Side-chain swaps in a nanobody against a putative Se/S carrier domain

Target, a putative Se/S carrier protein-like domain-containing protein from Clostridia: MDVRMITVSSQTIAIKAQRMLRKNGIRCKIVRPSPRQTPHGCGFGLQVDVYSVAAAMDFLEAADIPFGDVVG

Starting nanobody: DVQLVESGGGLVQAGGSLGLSCAASGTDLSKGLAGWYRQAPGKQREMVATSLRKGRTYYADSAKGRFTISRDNAKNTVYLQMNSLKPEDTAVYYCNYPRYRNGEPEDDYWGQGTQVTVSS

Predicted complex (target, then binder):
């Protein structure tokens, strides 16, 4: 049960990303980062299996979806 | 106008192989994602394989180890080589060429499909 979170700046971006990732066979869940994961208290996360992180980042990049750090 | 034309489908025995191709016109496949999807009767369309702009590839679990997506940008064509075919692979296969801007599909073109039938 190893997951990682790819951070994004808004709910709109998270929804677009989740939709695009699901179309491409990557399971992902929208989550809110904890205060420790984003000290500024902003943003959203895309929770994916650790084995899917590299693929998810490639798809987000290919779709011009901006994302931040991968945490977890 | 953008057109995607799939070819290479047909009837094959289980354990056999088929190669599909998708020729594009009116667009440059090297600028976007190219993918193969399939839909069996009574089922939802599902991703089989996707090729990103720089040649990185991703596969559905059902296709890993058996199917290979590839591109020939000079011919504006994407391919799907299918080996070790099973009756469960019976479906209409579609190629899809989405181009995105800011996370939204600007172009989301689909071919008309090619039937693959795998007999047991």

The site was a mostly helical surface of the target, with nonpolar Met20, Phe59, Ala62 and Ala63 alongside polar Lys16, Lys23, Asn24 and Asp58. All structures and binding effects here were computed, not measured. Numbering is sequential along each chain, not by an antibody scheme. Every swap was made in the binder, on the incumbent, meaning the best design up to that point.

The first variant combined Leu33 to Val in CDR1 with Pro98 to Met and Tyr100 to Lys in CDR3. Leu33 had rested on the target's Phe59 and Ala62, Pro98 had grazed its Lys23, and Tyr100 had covered its Met20 and Ala63. Predicted binding was weaker than the starting design's. No reliable pose emerged. Putting a charge on a nonpolar patch may have hurt, but no swap could be singled out.

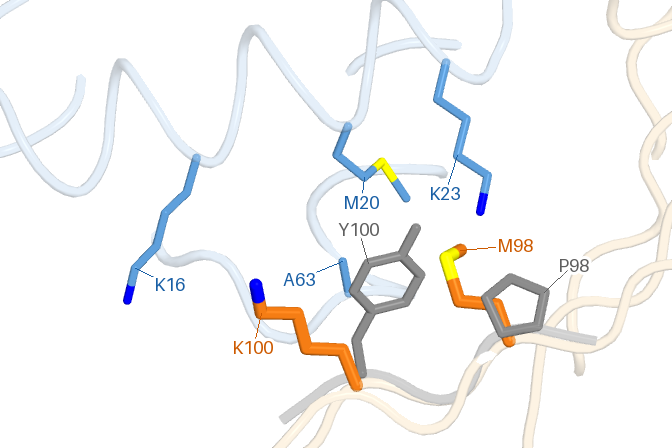
Tyr100 to Lys and Pro98 to Met, overlaid on the earlier pose, with old side chains gray, new ones orange and target Lys16, Met20, Lys23 and Ala63 blue. These views use one predicted model apiece and draw its polar contacts as dashes; the text goes by what most predictions agree on, which may be fewer bonds.

Pro98, at the edge of the target's Lys23, was next changed to Val alone. The computed verdict was strongly beneficial, and this became the incumbent. Val98 itself still only brushed Lys23, but the binder's Trp110 now lay against that lysine, while Leu33 lost touch with the target's Ala62. Removing proline's backbone constraint may have let CDR3 settle better.

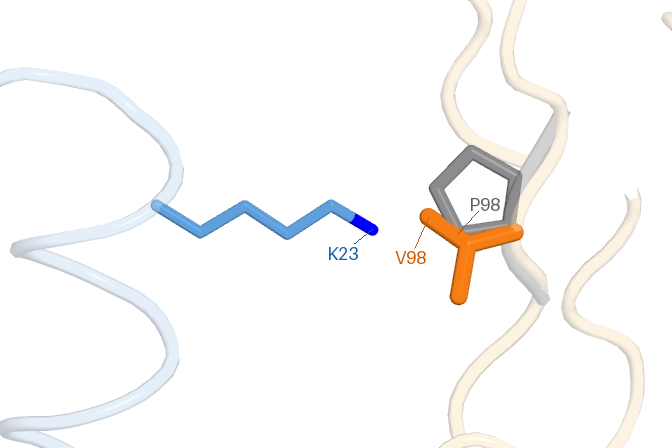
Pro98 to Val beside target Lys23.

Leu33 to Tyr replaced a side chain resting on the target's Phe59. It left the predicted hold looser. The binder took a different pose, with Tyr33 against the target's Ala54, Ala55 and Asp58. The hydroxyl-tipped ring may have been too long or too polar for the original seat.

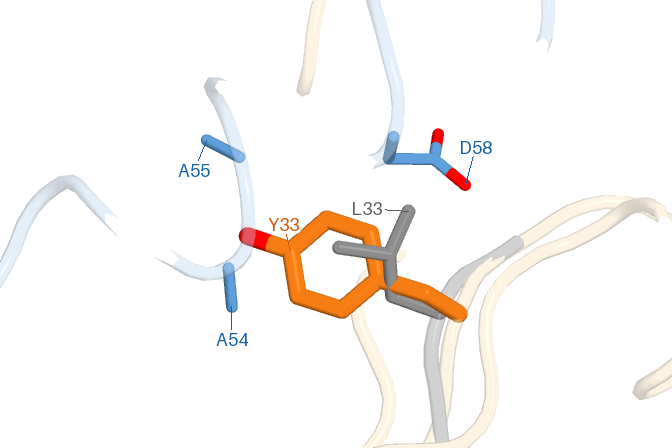
Leu33 to Tyr near target Ala54, Ala55 and Asp58, with the old binder overlaid on the new pose.

Leu33 to Lys was tried with Asn102 to Asp and Gly103 to Tyr. Leu33 had touched the target's Phe59, while the CDR3 pair had made backbone hydrogen bonds with its Lys16 and Ala63, respectively. This variant was expected to hold the target far more weakly. No pose could be trusted, though a lysine beside Phe59 was one plausible liability.

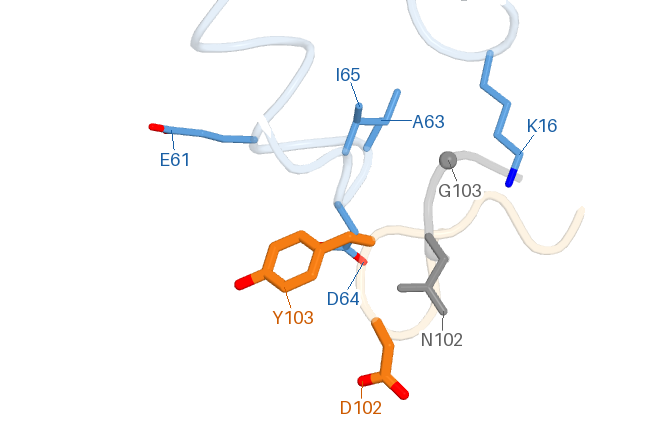
Gly103 to Tyr and Asn102 to Asp, overlaid on the earlier pose near target Lys16, Ala63 and Asp64.

Asn96 to Gln lengthened a CDR3 side chain that hydrogen-bonded to the target's Lys23. Predicted binding went down sharply, and no convincing complex formed. Since the amide was retained, its exact reach probably mattered.

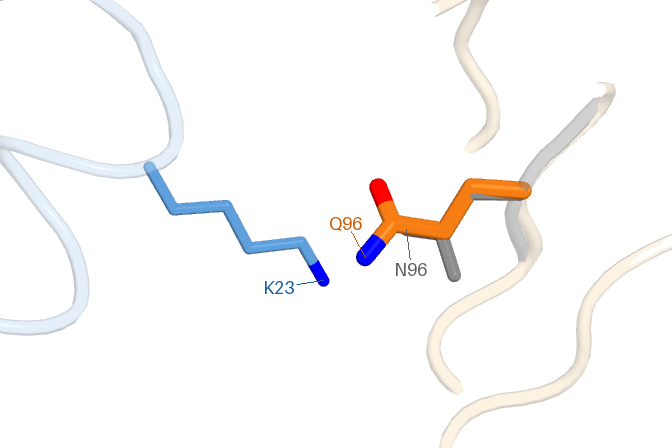
Asn96 to Gln, overlaid on the earlier pose beside target Lys23.

Arg56 to Tyr, in CDR2, changed the residue that formed a salt bridge with the target's Asp58. In this variant, the modelled bond was weaker than the incumbent's. Tyr56 found no lasting partner, and the binder's Tyr58 also lost its hydrogen bond to Asp58. New contacts with the target's Ala62 and Ile26 apparently could not replace the charge pairing.

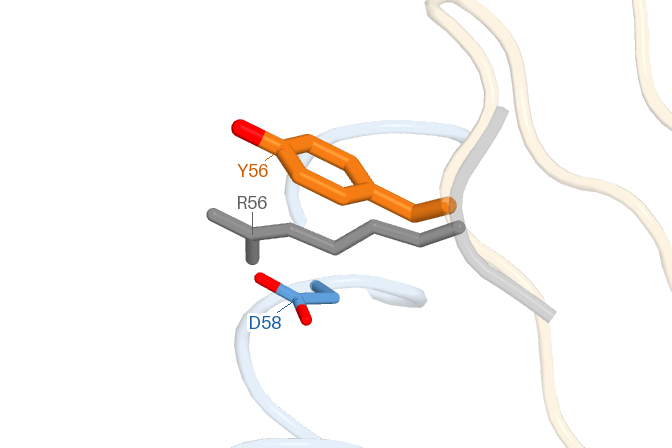
Arg56 to Tyr beside target Asp58.

Lys54 to Asp in CDR2 came with Asn102 to Arg and Glu104 to Asp in CDR3. Lys54 had made no lasting contact, whereas Asn102 had a backbone hydrogen bond, and Glu104 a salt bridge, with the target's Lys16. The computed verdict was beneficial, and all three swaps entered the incumbent. Asp104 kept the salt bridge, Arg102 only skimmed the target's Lys16, Ala63 and Asp64, and Asp54 stayed clear. The binder's Leu52 gained contact with the target's Ala62. These contacts did not reveal which swap helped.

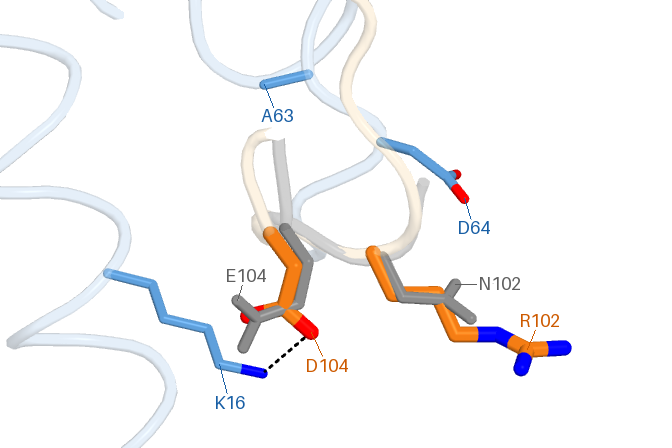
Asn102 to Arg and Glu104 to Asp near target Lys16, Ala63 and Asp64.

Gly103 to Arg altered the residue whose backbone bonded to that of the target's Ala63. It left the predicted hold about as it was, and the incumbent stayed. The pose shifted, and Arg103 had no stable contact. The binder's Leu33 gained a backbone hydrogen bond to the target's Ala62 and took over from Tyr100 on its Met20, which may have offset the losses.

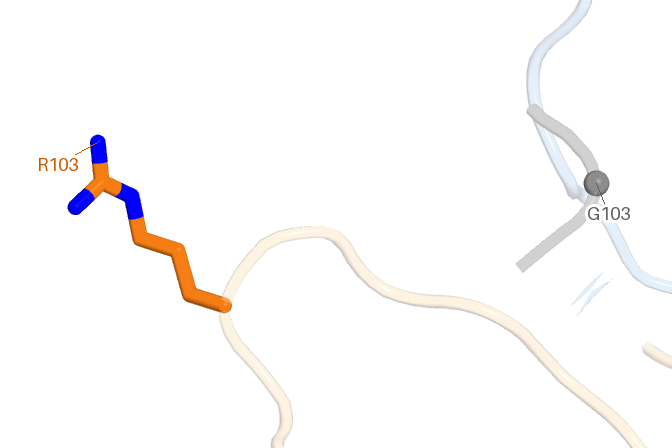
Gly103 to Arg, with the old binder overlaid on the new pose and no target residue near enough to draw.

Arg56 to His, Tyr58 to Ile and Asp104 to Tyr came together. Arg56 and Asp104 had paired with the target's Asp58 and Lys16, and Tyr58, in CDR2, had lain across its Ala55, Asp58 and Phe59. The target was expected to be held far more weakly. No dependable pose was found, perhaps because both ion pairs and the ring were removed at once.

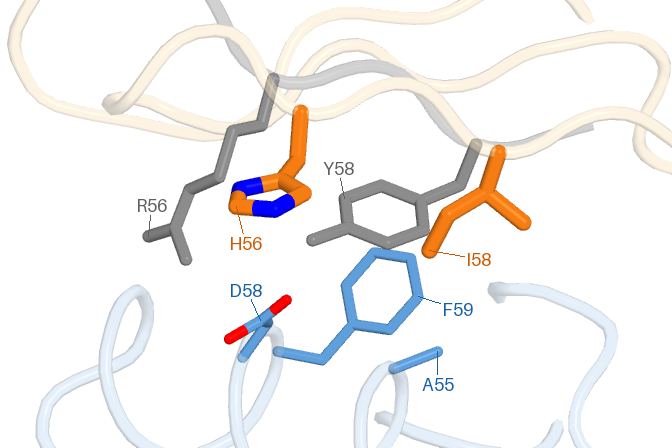
Tyr58 to Ile and Arg56 to His near target Ala55, Asp58 and Phe59.

Tyr58 to Leu changed only that ring, which also hydrogen-bonded to the target's Asp58. Predicted binding fell steeply, with no credible pose. Leucine offered neither the broad aromatic face nor the hydroxyl, and either could have been the missing feature.

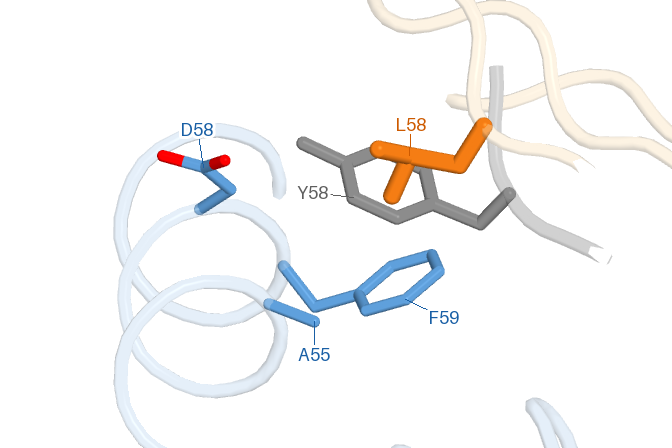
Tyr58 to Leu near target Ala55, Asp58 and Phe59.

Leu33 to Phe was combined with Thr50 to Glu in CDR2 and Asp108 to Gly in CDR3. Leu33 and Thr50 had touched the target's Phe59, Thr50 had hydrogen-bonded to its Asn24, and Asp108 had formed a salt bridge with its Lys23. The modelled bond was much weaker than the incumbent's, and the pose was uncertain. Burying a glutamate or deleting the salt bridge could each have been costly.

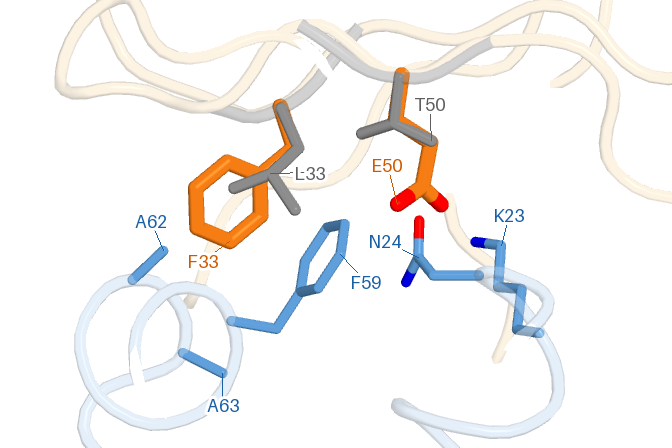
Thr50 to Glu and Leu33 to Phe, overlaid on the earlier pose near target Asn24, Phe59 and Ala62.

Leu52 to Glu changed a CDR2 residue nestled against the target's Phe59 and Ala62. The computed verdict was strongly detrimental, and no reliable pose remained. A carboxylate probably suited neither that nonpolar surface nor the target's nearby Asp58.

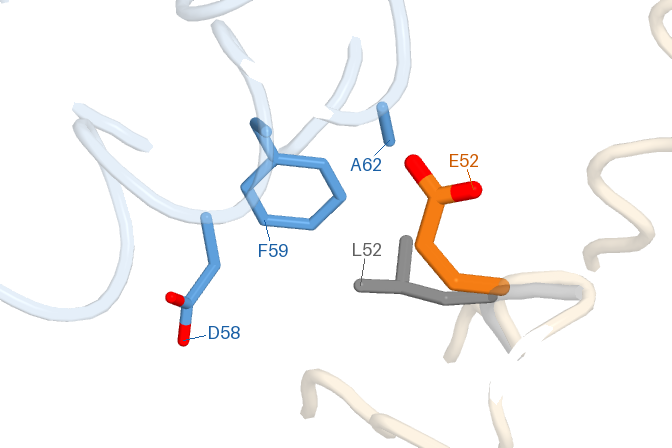
Leu52 to Glu, overlaid on the earlier pose near target Asp58, Phe59 and Ala62.

Leu33 to Phe was then tried alone, at the contact with the target's Phe59. It left the predicted hold essentially unchanged and was not kept. Phe33 touched Phe59 and also reached the target's Ala62 and Ala63, so more contact brought no evident gain. The result suggested that tyrosine's hydroxyl had been the trouble here, and that the preceding Phe33 combination had suffered from its other swaps.

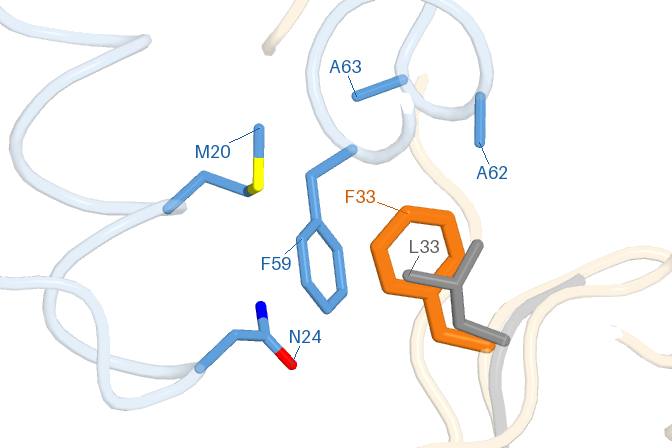
Leu33 to Phe near target Phe59, Ala62 and Ala63.

Leu52 to Phe enlarged the side chain lying on the target's Phe59 and Ala62. With it, the target was expected to be held much more weakly. Phe52 kept those contacts and added the target's Asp58, but the pose shifted. The binder's Thr50 lost its hydrogen bond to the target's Asn24, and Tyr58 came away from its Ala55 and Asp58. Despite new contacts elsewhere, the ring seemed to displace useful neighbours, so size appeared to matter here as well as polarity.

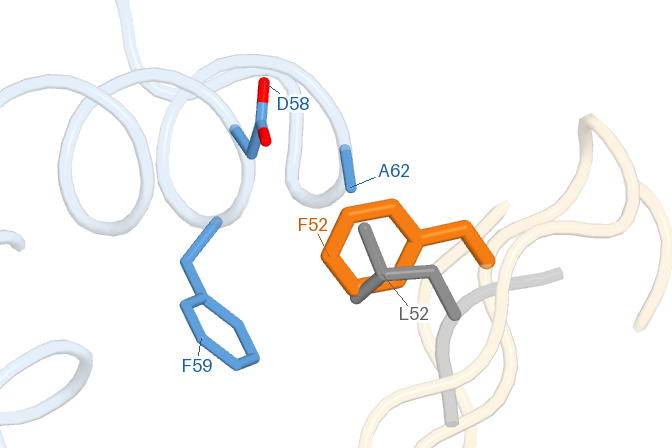
Leu52 to Phe near target Asp58, Phe59 and Ala62.

Asp108 to Tyr replaced the salt-bridge partner of the target's Lys23. Predicted binding dropped sharply. Tyr108 lay against the lysine without a countercharge, and the binder's Trp110 lost its contact there. Lys23 seemed to need an acid more than another ring.

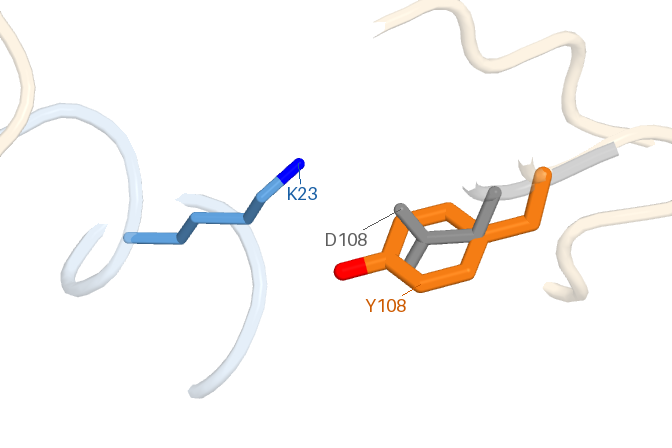
Asp108 to Tyr beside target Lys23.

Leu33 to Lys, Arg56 to Lys and Tyr100 to Ile changed the residues facing, in turn, the target's Phe59, its Asp58, and its Met20 and Ala63. The modelled bond was far weaker than the incumbent's, with no trustworthy pose. A charge at position 33 and the missing Tyr100 ring were both plausible causes.

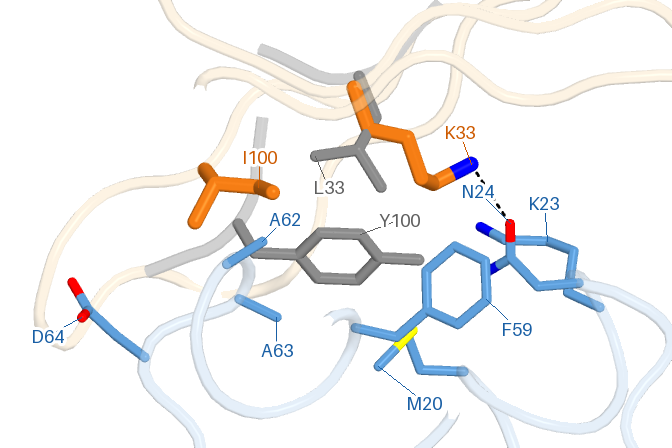
Tyr100 to Ile and Leu33 to Lys near target Met20, Phe59 and Ala63.

Arg102 to Asn restored the original residue where arginine skimmed the target's Lys16, Ala63 and Asp64. The computed verdict was inconsequential, so Arg102 stayed. The backbone hydrogen bond to Lys16 returned. The earlier three-swap gain therefore probably owed more to the binder's Asp54, Asp104 or both.

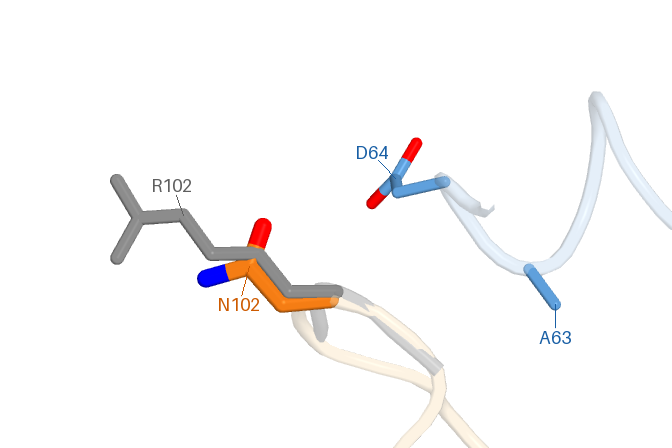
Arg102 to Asn near target Ala63 and Asp64.

Arg56 to Lys, alone, changed the partner of the target's Asp58. It left the predicted hold much as before and was not adopted. Lys56 kept the salt bridge, suggesting that positive charge was what counted, and that this swap had not driven the earlier Lys56 combination's decline.

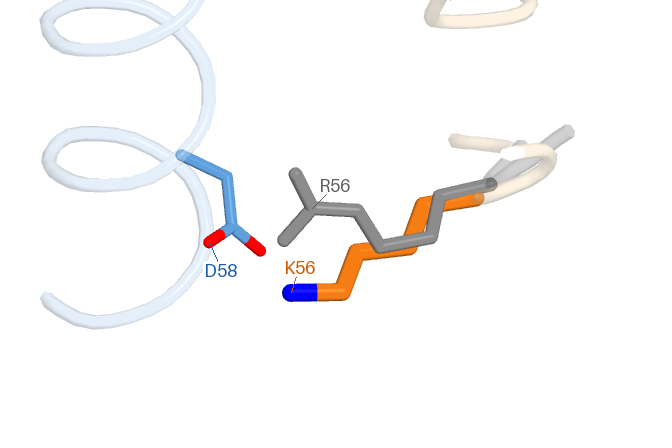
Arg56 to Lys beside target Asp58.

Leu33 to His, Leu52 to Ile and Asp104 to Thr altered both leucines on the target's Phe59 and the acid paired with its Lys16. This variant was expected to hold the target far more weakly, and its pose was unresolved. Disturbed nonpolar packing and the lost charge could both have contributed.

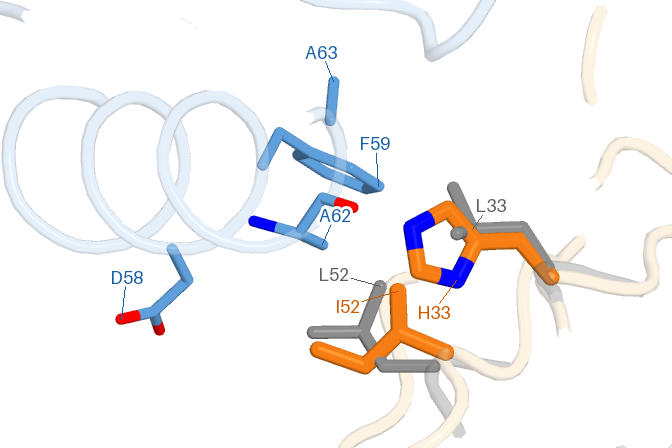
Leu52 to Ile and Leu33 to His, overlaid on the earlier pose near target Asp58, Phe59 and Ala62.

The best design carried Pro98 to Val, Lys54 to Asp, Asn102 to Arg and Glu104 to Asp. It was predicted to bind far better than the start, with a confidently modelled interface.

Final nanobody: DVQLVESGGGLVQAGGSLGLSCAASGTDLSKGLAGWYRQAPGKQREMVATSLRDGRTYYADSAKGRFTISRDNAKNTVYLQMNSLKPEDTAVYYCNYVRYRRGDPEDDYWGQGTQVTVSS

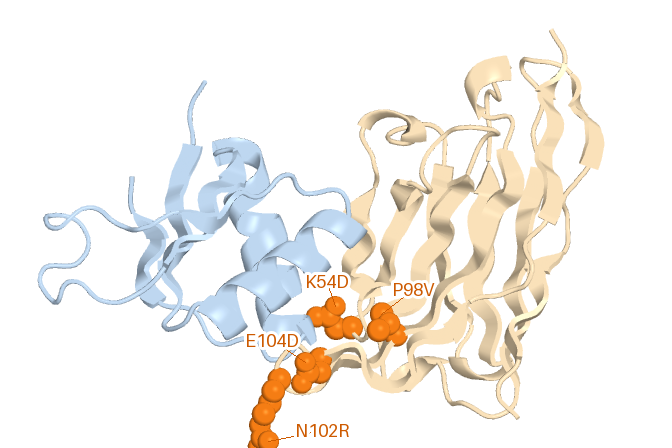
The final complex, with the target pale blue, the binder pale orange and side chains that differ from the start as orange spheres.

Overall, the predictions favored nonpolar cover over the target's Phe59, with Leu or Phe at binder position 33, Leu at 52, and Tyr58 alongside, hydrogen-bonded to the target's Asp58. Around this, they favored Arg or Lys at binder position 56 for Asp58, and Asn96 and Asp108 for the target's Lys23, with Val rather than Pro at 98. The best design also kept binder Thr50 on target Asn24, Tyr100 on Met20 and Ala63, and an acid at 104 facing Lys16, though none of these was tested alone. Binder positions 102 and 103 each tolerated a swap. The predictions argued against charge or extra bulk at 52, Tyr at 33, Leu at 58, a longer amide at 96, and trading the salt bridge at 56 or 108 for an aromatic ring.